Biochemist: The target is a bacterial DUF2958 domain-containing protein: MKMLLDEQRAQLVRNHENNYEYEDYTPVVKLFVCVGGNATWLLTELDPDSNIAFGLCDLGLGFPEVGSVDLTELEEAMGWRLERDRHWTATQTLSEYASAARAARMIVA

The starting minibinder is: GVMEEAERLLDRIEELMKEVDSDELEATFGAPLLKYLFIKLAMKMVRRGAERALSPEEVKPRAEWILGLAREFLERVERYVEEERRRRQ

A model of the two together, with the target as the first chain:
């Protein structure tokens, strides 16, 4: 499965390049793992040089957290288990999702 | 500190898993193995957070939490490896 569509990757990179004033973006893409675990990532930015993304990360360990994830490492670790939610569109900003996730101890998306 | 302790524990786990056939790892550990992979990703996320936004006071409880989860998995792997050694004797 393709982890990011070309247009999603482009938007994530644009968000990274324009973020010198620290915008509260709406997430561009939702990635998840549901085989053997329950992890979700709502991504807003991607550094194209390092392949490190930024967003709301929930690893199914009870502590959803805004932070960075290396997409190369993620794909290597999860392989075929890593999926992109093809029918998902963000309805809130990253901060709004993070606040709801902290209250629920998991991403609600 | 606690981050270095957690990292040493993860290194110990990796060493022990080298003694287990790769085909056996998934069959034997299954969901616990996937949880362990998430624990490793969580540790990297905390390290990057410490570089970007998290203070030492914020890093410590996250690292302690990861250390606790890693200890649970280490005990599981140690028990398996020890049992396999006895069975093969």
């Amino acid at each position: 499965m393709k982890m990011l569509l070309d247009e999603q990757r482009a938007q994530l990179v644009r968000n990274h390049e324009n973020n010198y004033e620290y915008e509260d973006y709406t997430p561009v893409v939702k990635l998840f793992v549901c085989v053997g675990g329950n992890a979700t990532w709502l991504l807003t930015e991607l550094d194209p040089d390092s392949n490190i993304a930024f967003g709301l990360c929930d690893l199914g360990l009870g502590f959803p957290e805004v932070g960075s994830v290396d997409l190369t490492e993620l794909e290597e670790a999860m392989g075929w288990r890593l999926e992109r939610d093809r029918h998902w569109t963000a309805t809130q900003t990253l901060s709004e999702y993070a606040s709801a996730a902290r209250a629920a101890r998991m991403i609600v998306a | 500190g606690v981050m270095e302790e957690a990292e040493r524990l993860l290194d110990r786990i990796e060493e022990l898993m080298k003694e287990v056939d790769s085909d056996e790892l998934e069959a034997t550990f299954g969901a616990p193995l996937l949880k362990y992979l998430f624990i490793k990703l969580a540790m990297k996320m905390v390290r990057r957070g410490a570089e970007r936004a998290l203070s030492p006071e914020e890093v410590k409880p996250r690292a302690e939490w990861i250390l606790g989860l890693a200890r649970e998995f280490l005990e599981r792997v140690e028990r398996y490896v020890e049992e396999e050694r006895r069975r093969r004797q």

Structural biologist: All the structures and binding outcomes here are computed, and none has been checked by experiment.

Biochemist: Binder R62 lies against target F63 and forms a salt bridge with target E65, though it is also near the like charge of target R102. Does R62F make the binder less effective?

Structural biologist: Yes, it is predicted to be far less effective. No reliable binding pose emerges. Losing the salt bridge probably costs more than a ring beside F63 can repay.

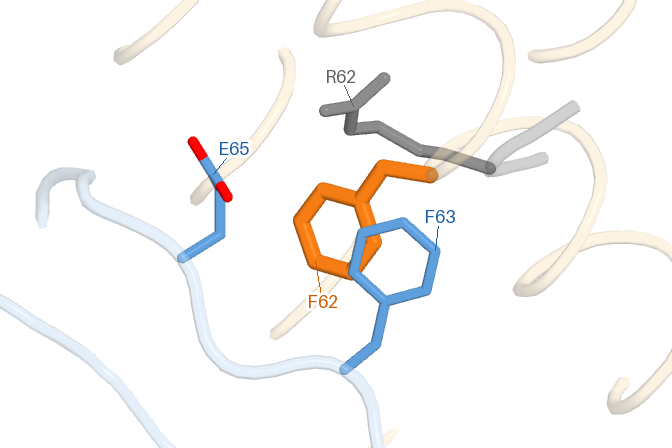
R62F beside target F63 and E65, with the old side chain gray, the new one orange and target residues blue. Only one of the repeated predictions is pictured each time, with dashes for its possible hydrogen bonds; the discussion ignores those that don't recur across predictions.

Biochemist: Binder K35 rests on target L61. Does K35W weaken or strengthen the association?

Structural biologist: It weakens the predicted association greatly, leaving the binder's placement uncertain. A rigid indole may not fit where flexible lysine lies along the leucine.

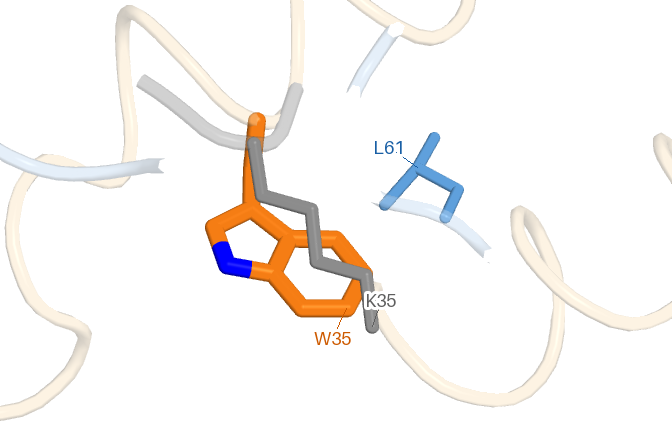
K35W beside target L61.

Biochemist: Binder F38 sits among target V33, A39, L59 and M78. Would you estimate that F38W improves, impairs or maintains binding?

Structural biologist: It likely impairs it severely. No convincing complex is predicted, which suggests that this hydrophobic pocket cannot take the larger ring system.

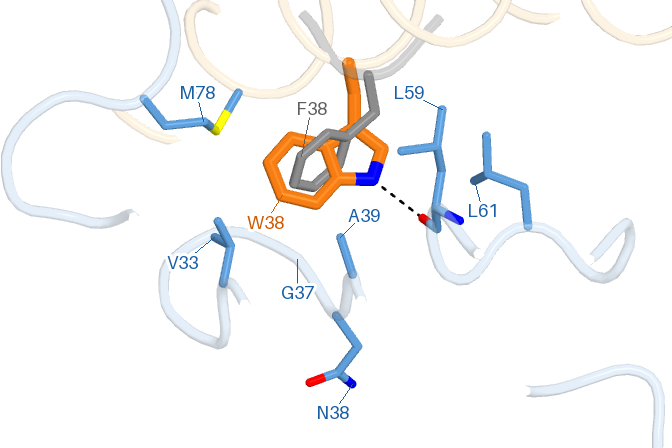
F38W among target V33, A39, L59 and M78.

Biochemist: Binder L34 touches target G36, M78 and R81, while binder R62 pairs with target E65. Does L34V+R62M render the binder less effective?

Structural biologist: Yes, predicted binding is worse, with no dependable pose. Valine has less reach and methionine has no charge, so either substitution could be responsible.

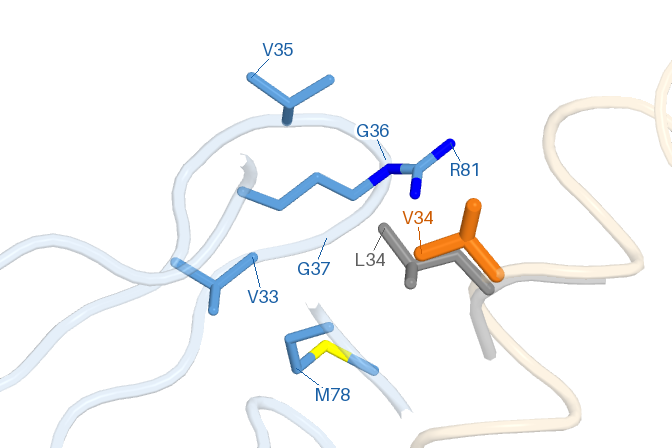
L34V near target G36, M78 and R81.

Biochemist: Binder W65, on helix 4, contacts the target loop residues L61 and F63. Does W65R weaken or strengthen the association?

Structural biologist: It strengthens the modelled association greatly, and this variant becomes the parent sequence. R65 keeps F63 but gives up L61, and binder L69 now meets F63 as binder R62 leaves it. Perhaps a slimmer, flexible side chain lets the helix settle better against the loop.

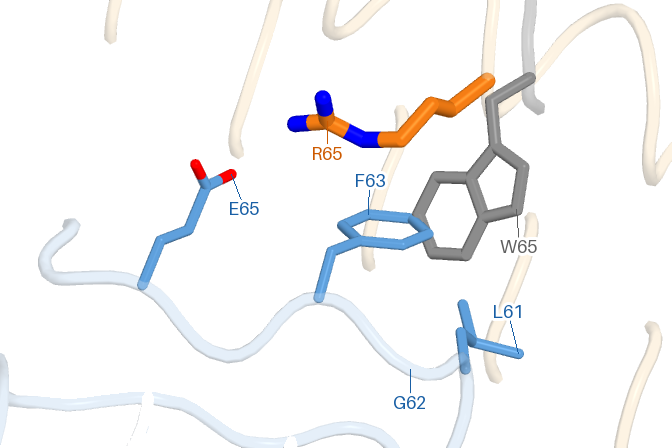
W65R near target L61, F63 and E65.

Biochemist: Binder L41 leans on target E73, and binder R62 still pairs with target E65. Estimate whether L41W+R62K improves, impairs or maintains binding.

Structural biologist: It likely impairs it badly. The tryptophan reaches target W41, L59, L74, A77 and M78, and the lysine keeps the salt bridge. But the binder shifts, and its L34 loses target G36 and M78. The added bulk may displace useful packing, though the two substitutions cannot be judged separately.

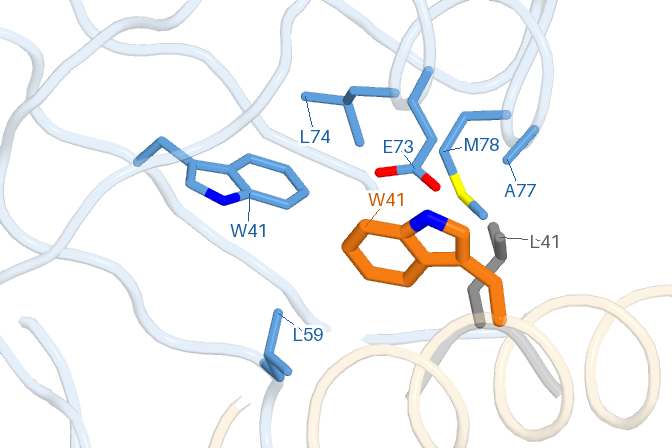
L41W among target W41, L59, E73, L74, A77 and M78, with the old binder laid onto the new pose.

Biochemist: Binder I66 only grazes target F63. Does I66Y make the binder less effective?

Structural biologist: No, it is predicted to be about equally effective, so the parent sequence stays. Y66 lies against target L61 and F63, while binder L69 loses F63. The gain and loss may cancel.

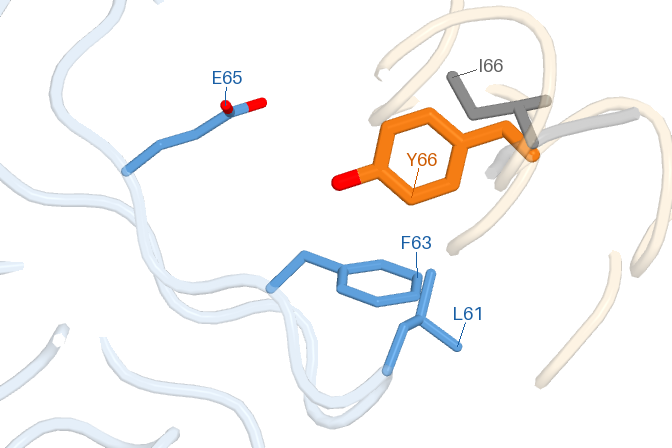
I66Y near target L61, F63 and E65.

Biochemist: Binder K44 makes a salt bridge with target E73. Does K44R weaken or strengthen the association?

Structural biologist: It weakens it in the prediction. Arginine keeps both the packing and the salt bridge with E73, so the contacts do not explain the drop.

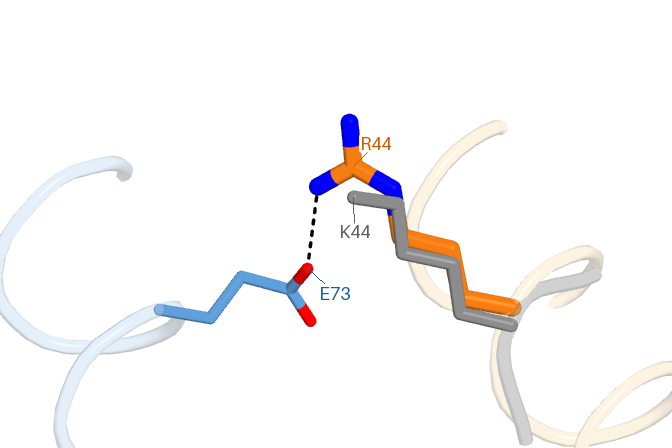
K44R beside target E73.

Biochemist: Next to that lysine, binder M45 touches target C57. Would K44Y+M45F improve, impair or maintain binding?

Structural biologist: It likely impairs it sharply, and the binder finds no clear placement. Removing the charge that pairs with target E73 could be the cause, as could crowding a ring against the target strand that carries C57.

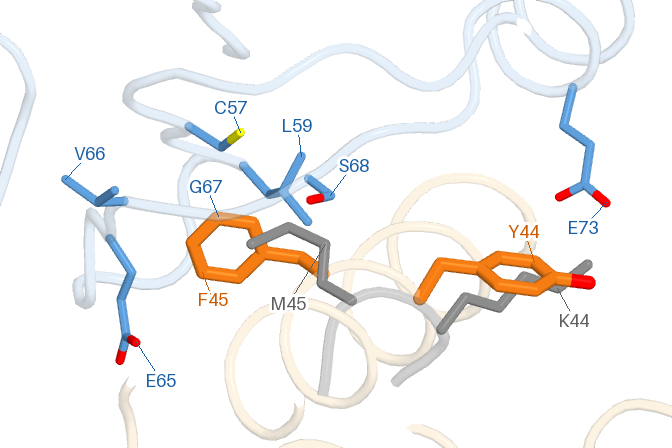
K44Y+M45F near target C57, S68 and E73.

Biochemist: Binder L34 now rests on target G36 and M78. Does L34T render the binder less effective?

Structural biologist: Yes, much less, by prediction. T34 touches target V35 and G36 and hydrogen-bonds to target R81, but leaves M78. The pose shifts, separating binder K35 and I39 from target L61. Leucine's hydrophobic reach seems to help hold helix 3 in place.

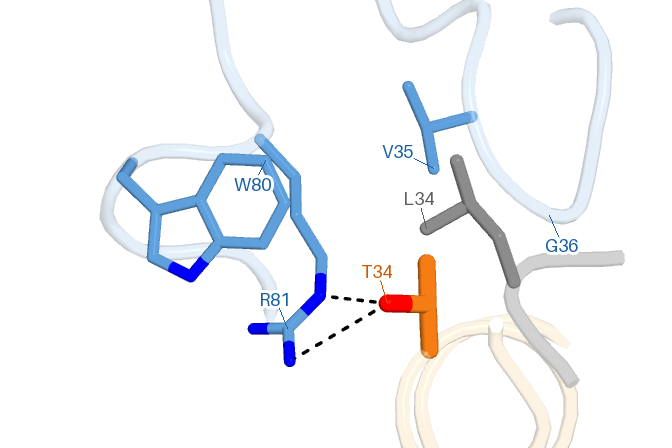
L34T near target V35, G36 and R81, with the old binder laid onto the new pose.

Biochemist: Binder V81 has no lasting contact with the target. Does V81I weaken or strengthen the association?

Structural biologist: Neither, as predicted binding is about the same, and valine stays. Isoleucine also remains clear of the target, which is probably why an extra methyl group matters little.

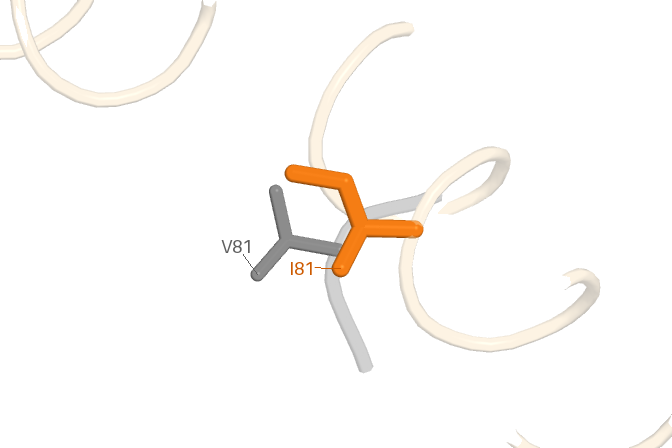
V81I, with no target residue close enough to be drawn.

Biochemist: Binder R48 just brushes target I52, S68, V69, D70 and E73. What is your estimate for R48Y?

Structural biologist: It likely impairs binding greatly, with no trustworthy pose. Although arginine's contacts are light, its charge may matter near the acidic D70 and E73.

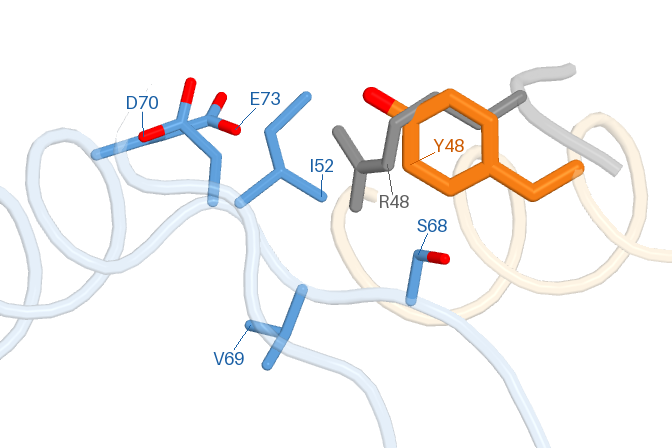
R48Y near target I52, S68, V69, D70 and E73.

Biochemist: Binder F38 occupies the pocket lined by target V33, A39, W41, L59 and M78. Does F38M make the binder less effective?

Structural biologist: No, it is predicted to be more effective, and F38M joins W65R in the parent sequence. Methionine keeps all those contacts and adds target L61, while binder R48 settles against target V69. Given the result with tryptophan, the pocket seems to prefer a flexible hydrophobic chain to more bulk.

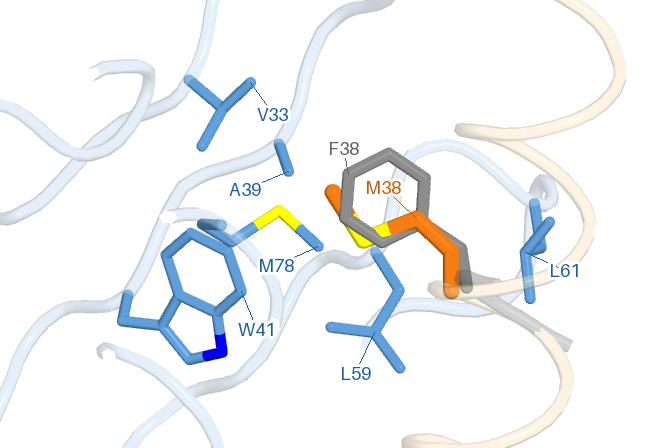
F38M among target V33, A39, W41, L59, L61 and M78.

Biochemist: In this parent sequence, neither I66 nor R71 touches the target consistently. Does I66Y+R71E weaken or strengthen the association?

Structural biologist: It strengthens the computed association, and both substitutions are carried forward. Y66 meets target L61 and F63, while E71 stays out of the interface. Binder L41 gains target E73 and L74, and binder I39 and L69 lose L61. The tyrosine is a tempting explanation, but alone it made little difference in an earlier parent sequence, so R71E or the presence of binder M38 may contribute.

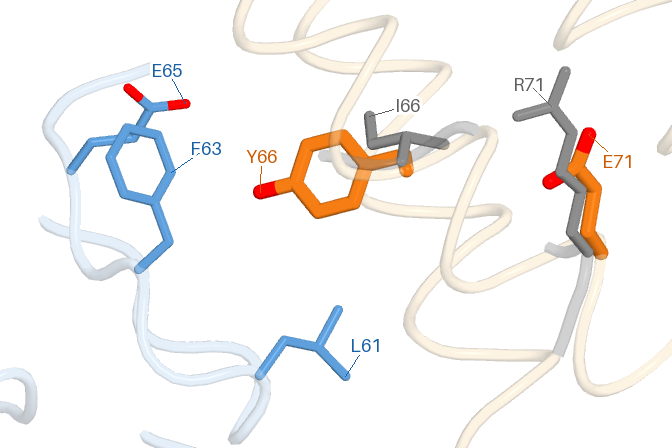
I66Y+R71E, shown with target L61, F63 and E65.

Biochemist: Binder A42 skims target L59 and L61, and binder R65 lies on target F63. Estimate whether A42V+R65W improves, impairs or maintains binding.

Structural biologist: It likely impairs it severely, leaving no well-defined complex. That agrees with the earlier preference for arginine at 65. Valine might also crowd the target leucines, but this variant does not isolate its effect.

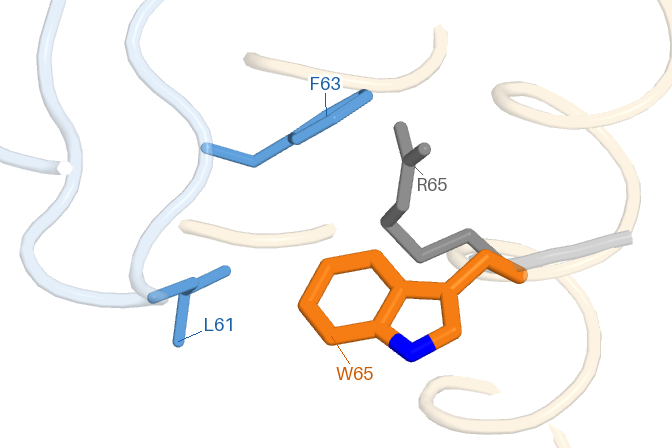
R65W beside target L61 and F63.

Biochemist: Binder R48 now contacts target I52 and V69, hydrogen-bonds to the backbone and side chain of target S68, and forms a salt bridge with target E73. Does R48T render the binder less effective?

Structural biologist: Yes, far less in the prediction. T48 hardly reaches S68, and a new salt bridge from binder R52 to target E45 does not compensate. Short, neutral threonine apparently cannot replace arginine's polar network.

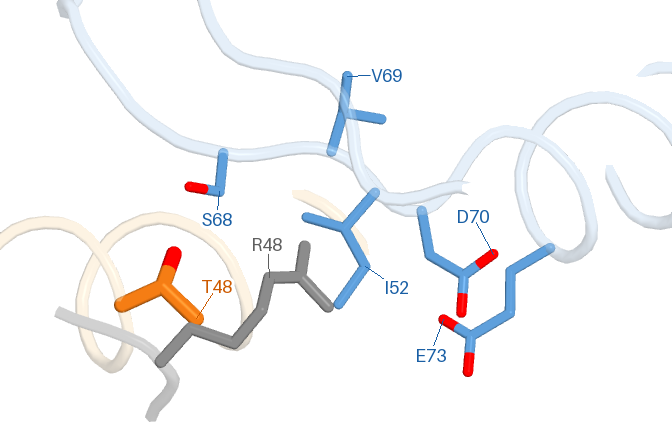
R48T near target I52, S68, V69, D70 and E73.

Biochemist: Binder L41 sits against E73 and L74 on a target helix. Does L41N weaken or strengthen the association?

Structural biologist: It weakens the modelled association greatly. Asparagine hydrogen-bonds to the backbone of target D70, but the binder moves, and its M38 loses target V33 and L61. The polar amide probably cannot stand in for leucine's nonpolar packing.

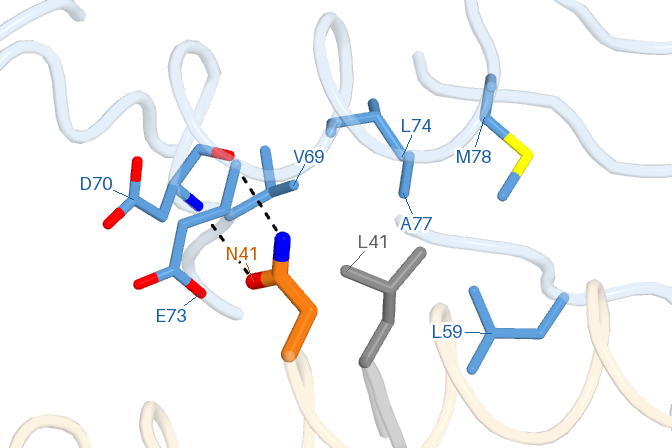
L41N near target D70, E73 and L74.

Biochemist: Binder Y66 covers target L61 and F63. Would Y66Q improve, impair or maintain binding?

Structural biologist: It likely impairs it by a wide margin. Glutamine makes no lasting target contact, binder L41 loses target E73 and L74, and the salt bridge from binder E26 to target R81 disappears. In this parent sequence, the ring appears to steady the wider interface.

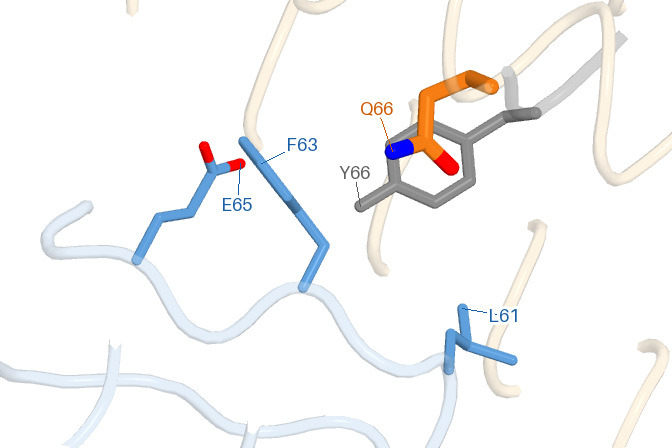
Y66Q near target L61, F63 and E65.

Biochemist: Binder M45 touches target C57, while binder K60 has no regular target partner. Does M45D+K60E make the binder less effective?

Structural biologist: Yes, it is expected to be far less effective. D45 hydrogen-bonds to target S68, but binder R48 loses target V69 and its salt bridge to target E73. E60 stays off the target. Aspartate may disturb R48 on an already acidic surface, although K60E could share the blame.

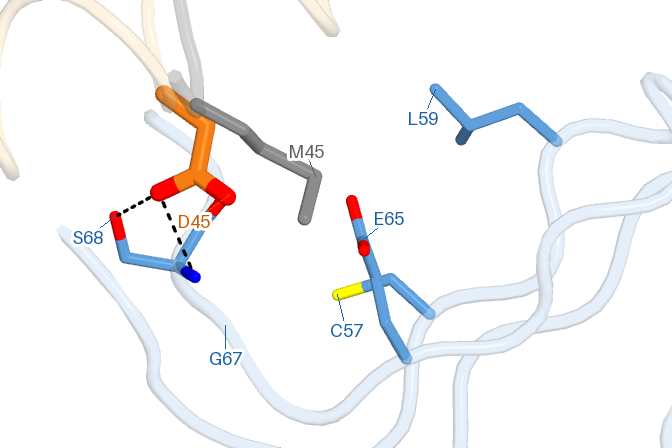
M45D near target C57, E65, G67 and S68.

Biochemist: Which variant comes out best overall?

Structural biologist: The one carrying F38M+W65R+I66Y+R71E. It has a confidently modelled interface and is predicted to bind far better than the start: GVMEEAERLLDRIEELMKEVDSDELEATFGAPLLKYLMIKLAMKMVRRGAERALSPEEVKPRAERYLGLAEEFLERVERYVEEERRRRQ

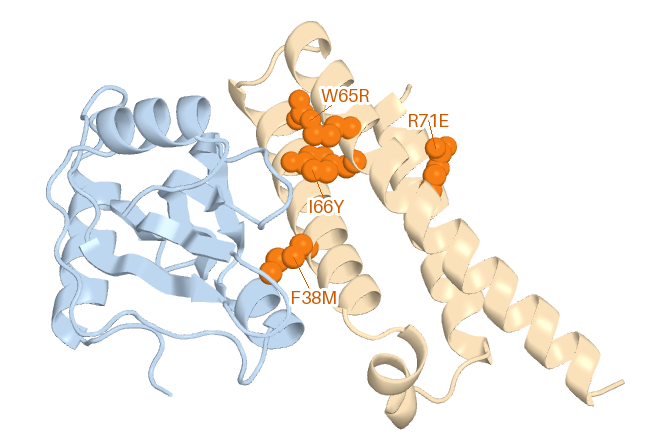
The whole final complex, with the target pale blue, the binder pale orange and the side chains that differ from the start as orange spheres.

Biochemist: What does this target want from a binder?

Structural biologist: The predictions favor medium-sized hydrophobic side chains along binder helix 3. M38 fills the pocket of target V33, A39, W41, L59, L61 and M78, flanked by binder L34 and L41, while binder M45 covers target C57. Around them sit long, positively charged binder residues: K35 along target L61, K44 and R48 at target E73, with R48 also bonding to target S68, and R62 at target E65. Binder E26 pairs with target R81. At the target's L61 and F63 loop, the favored arrangement is arginine at binder position 65 and tyrosine at 66.

They disfavor tryptophan at binder positions 35, 38 and 65, aromatic replacements for R48 or R62, threonine at 48, glutamine at 66, and even arginine at 44. Small polar residues at 34 and 41 also fare poorly, each gaining a hydrogen bond while the modelled binder shifts and loses hydrophobic contacts.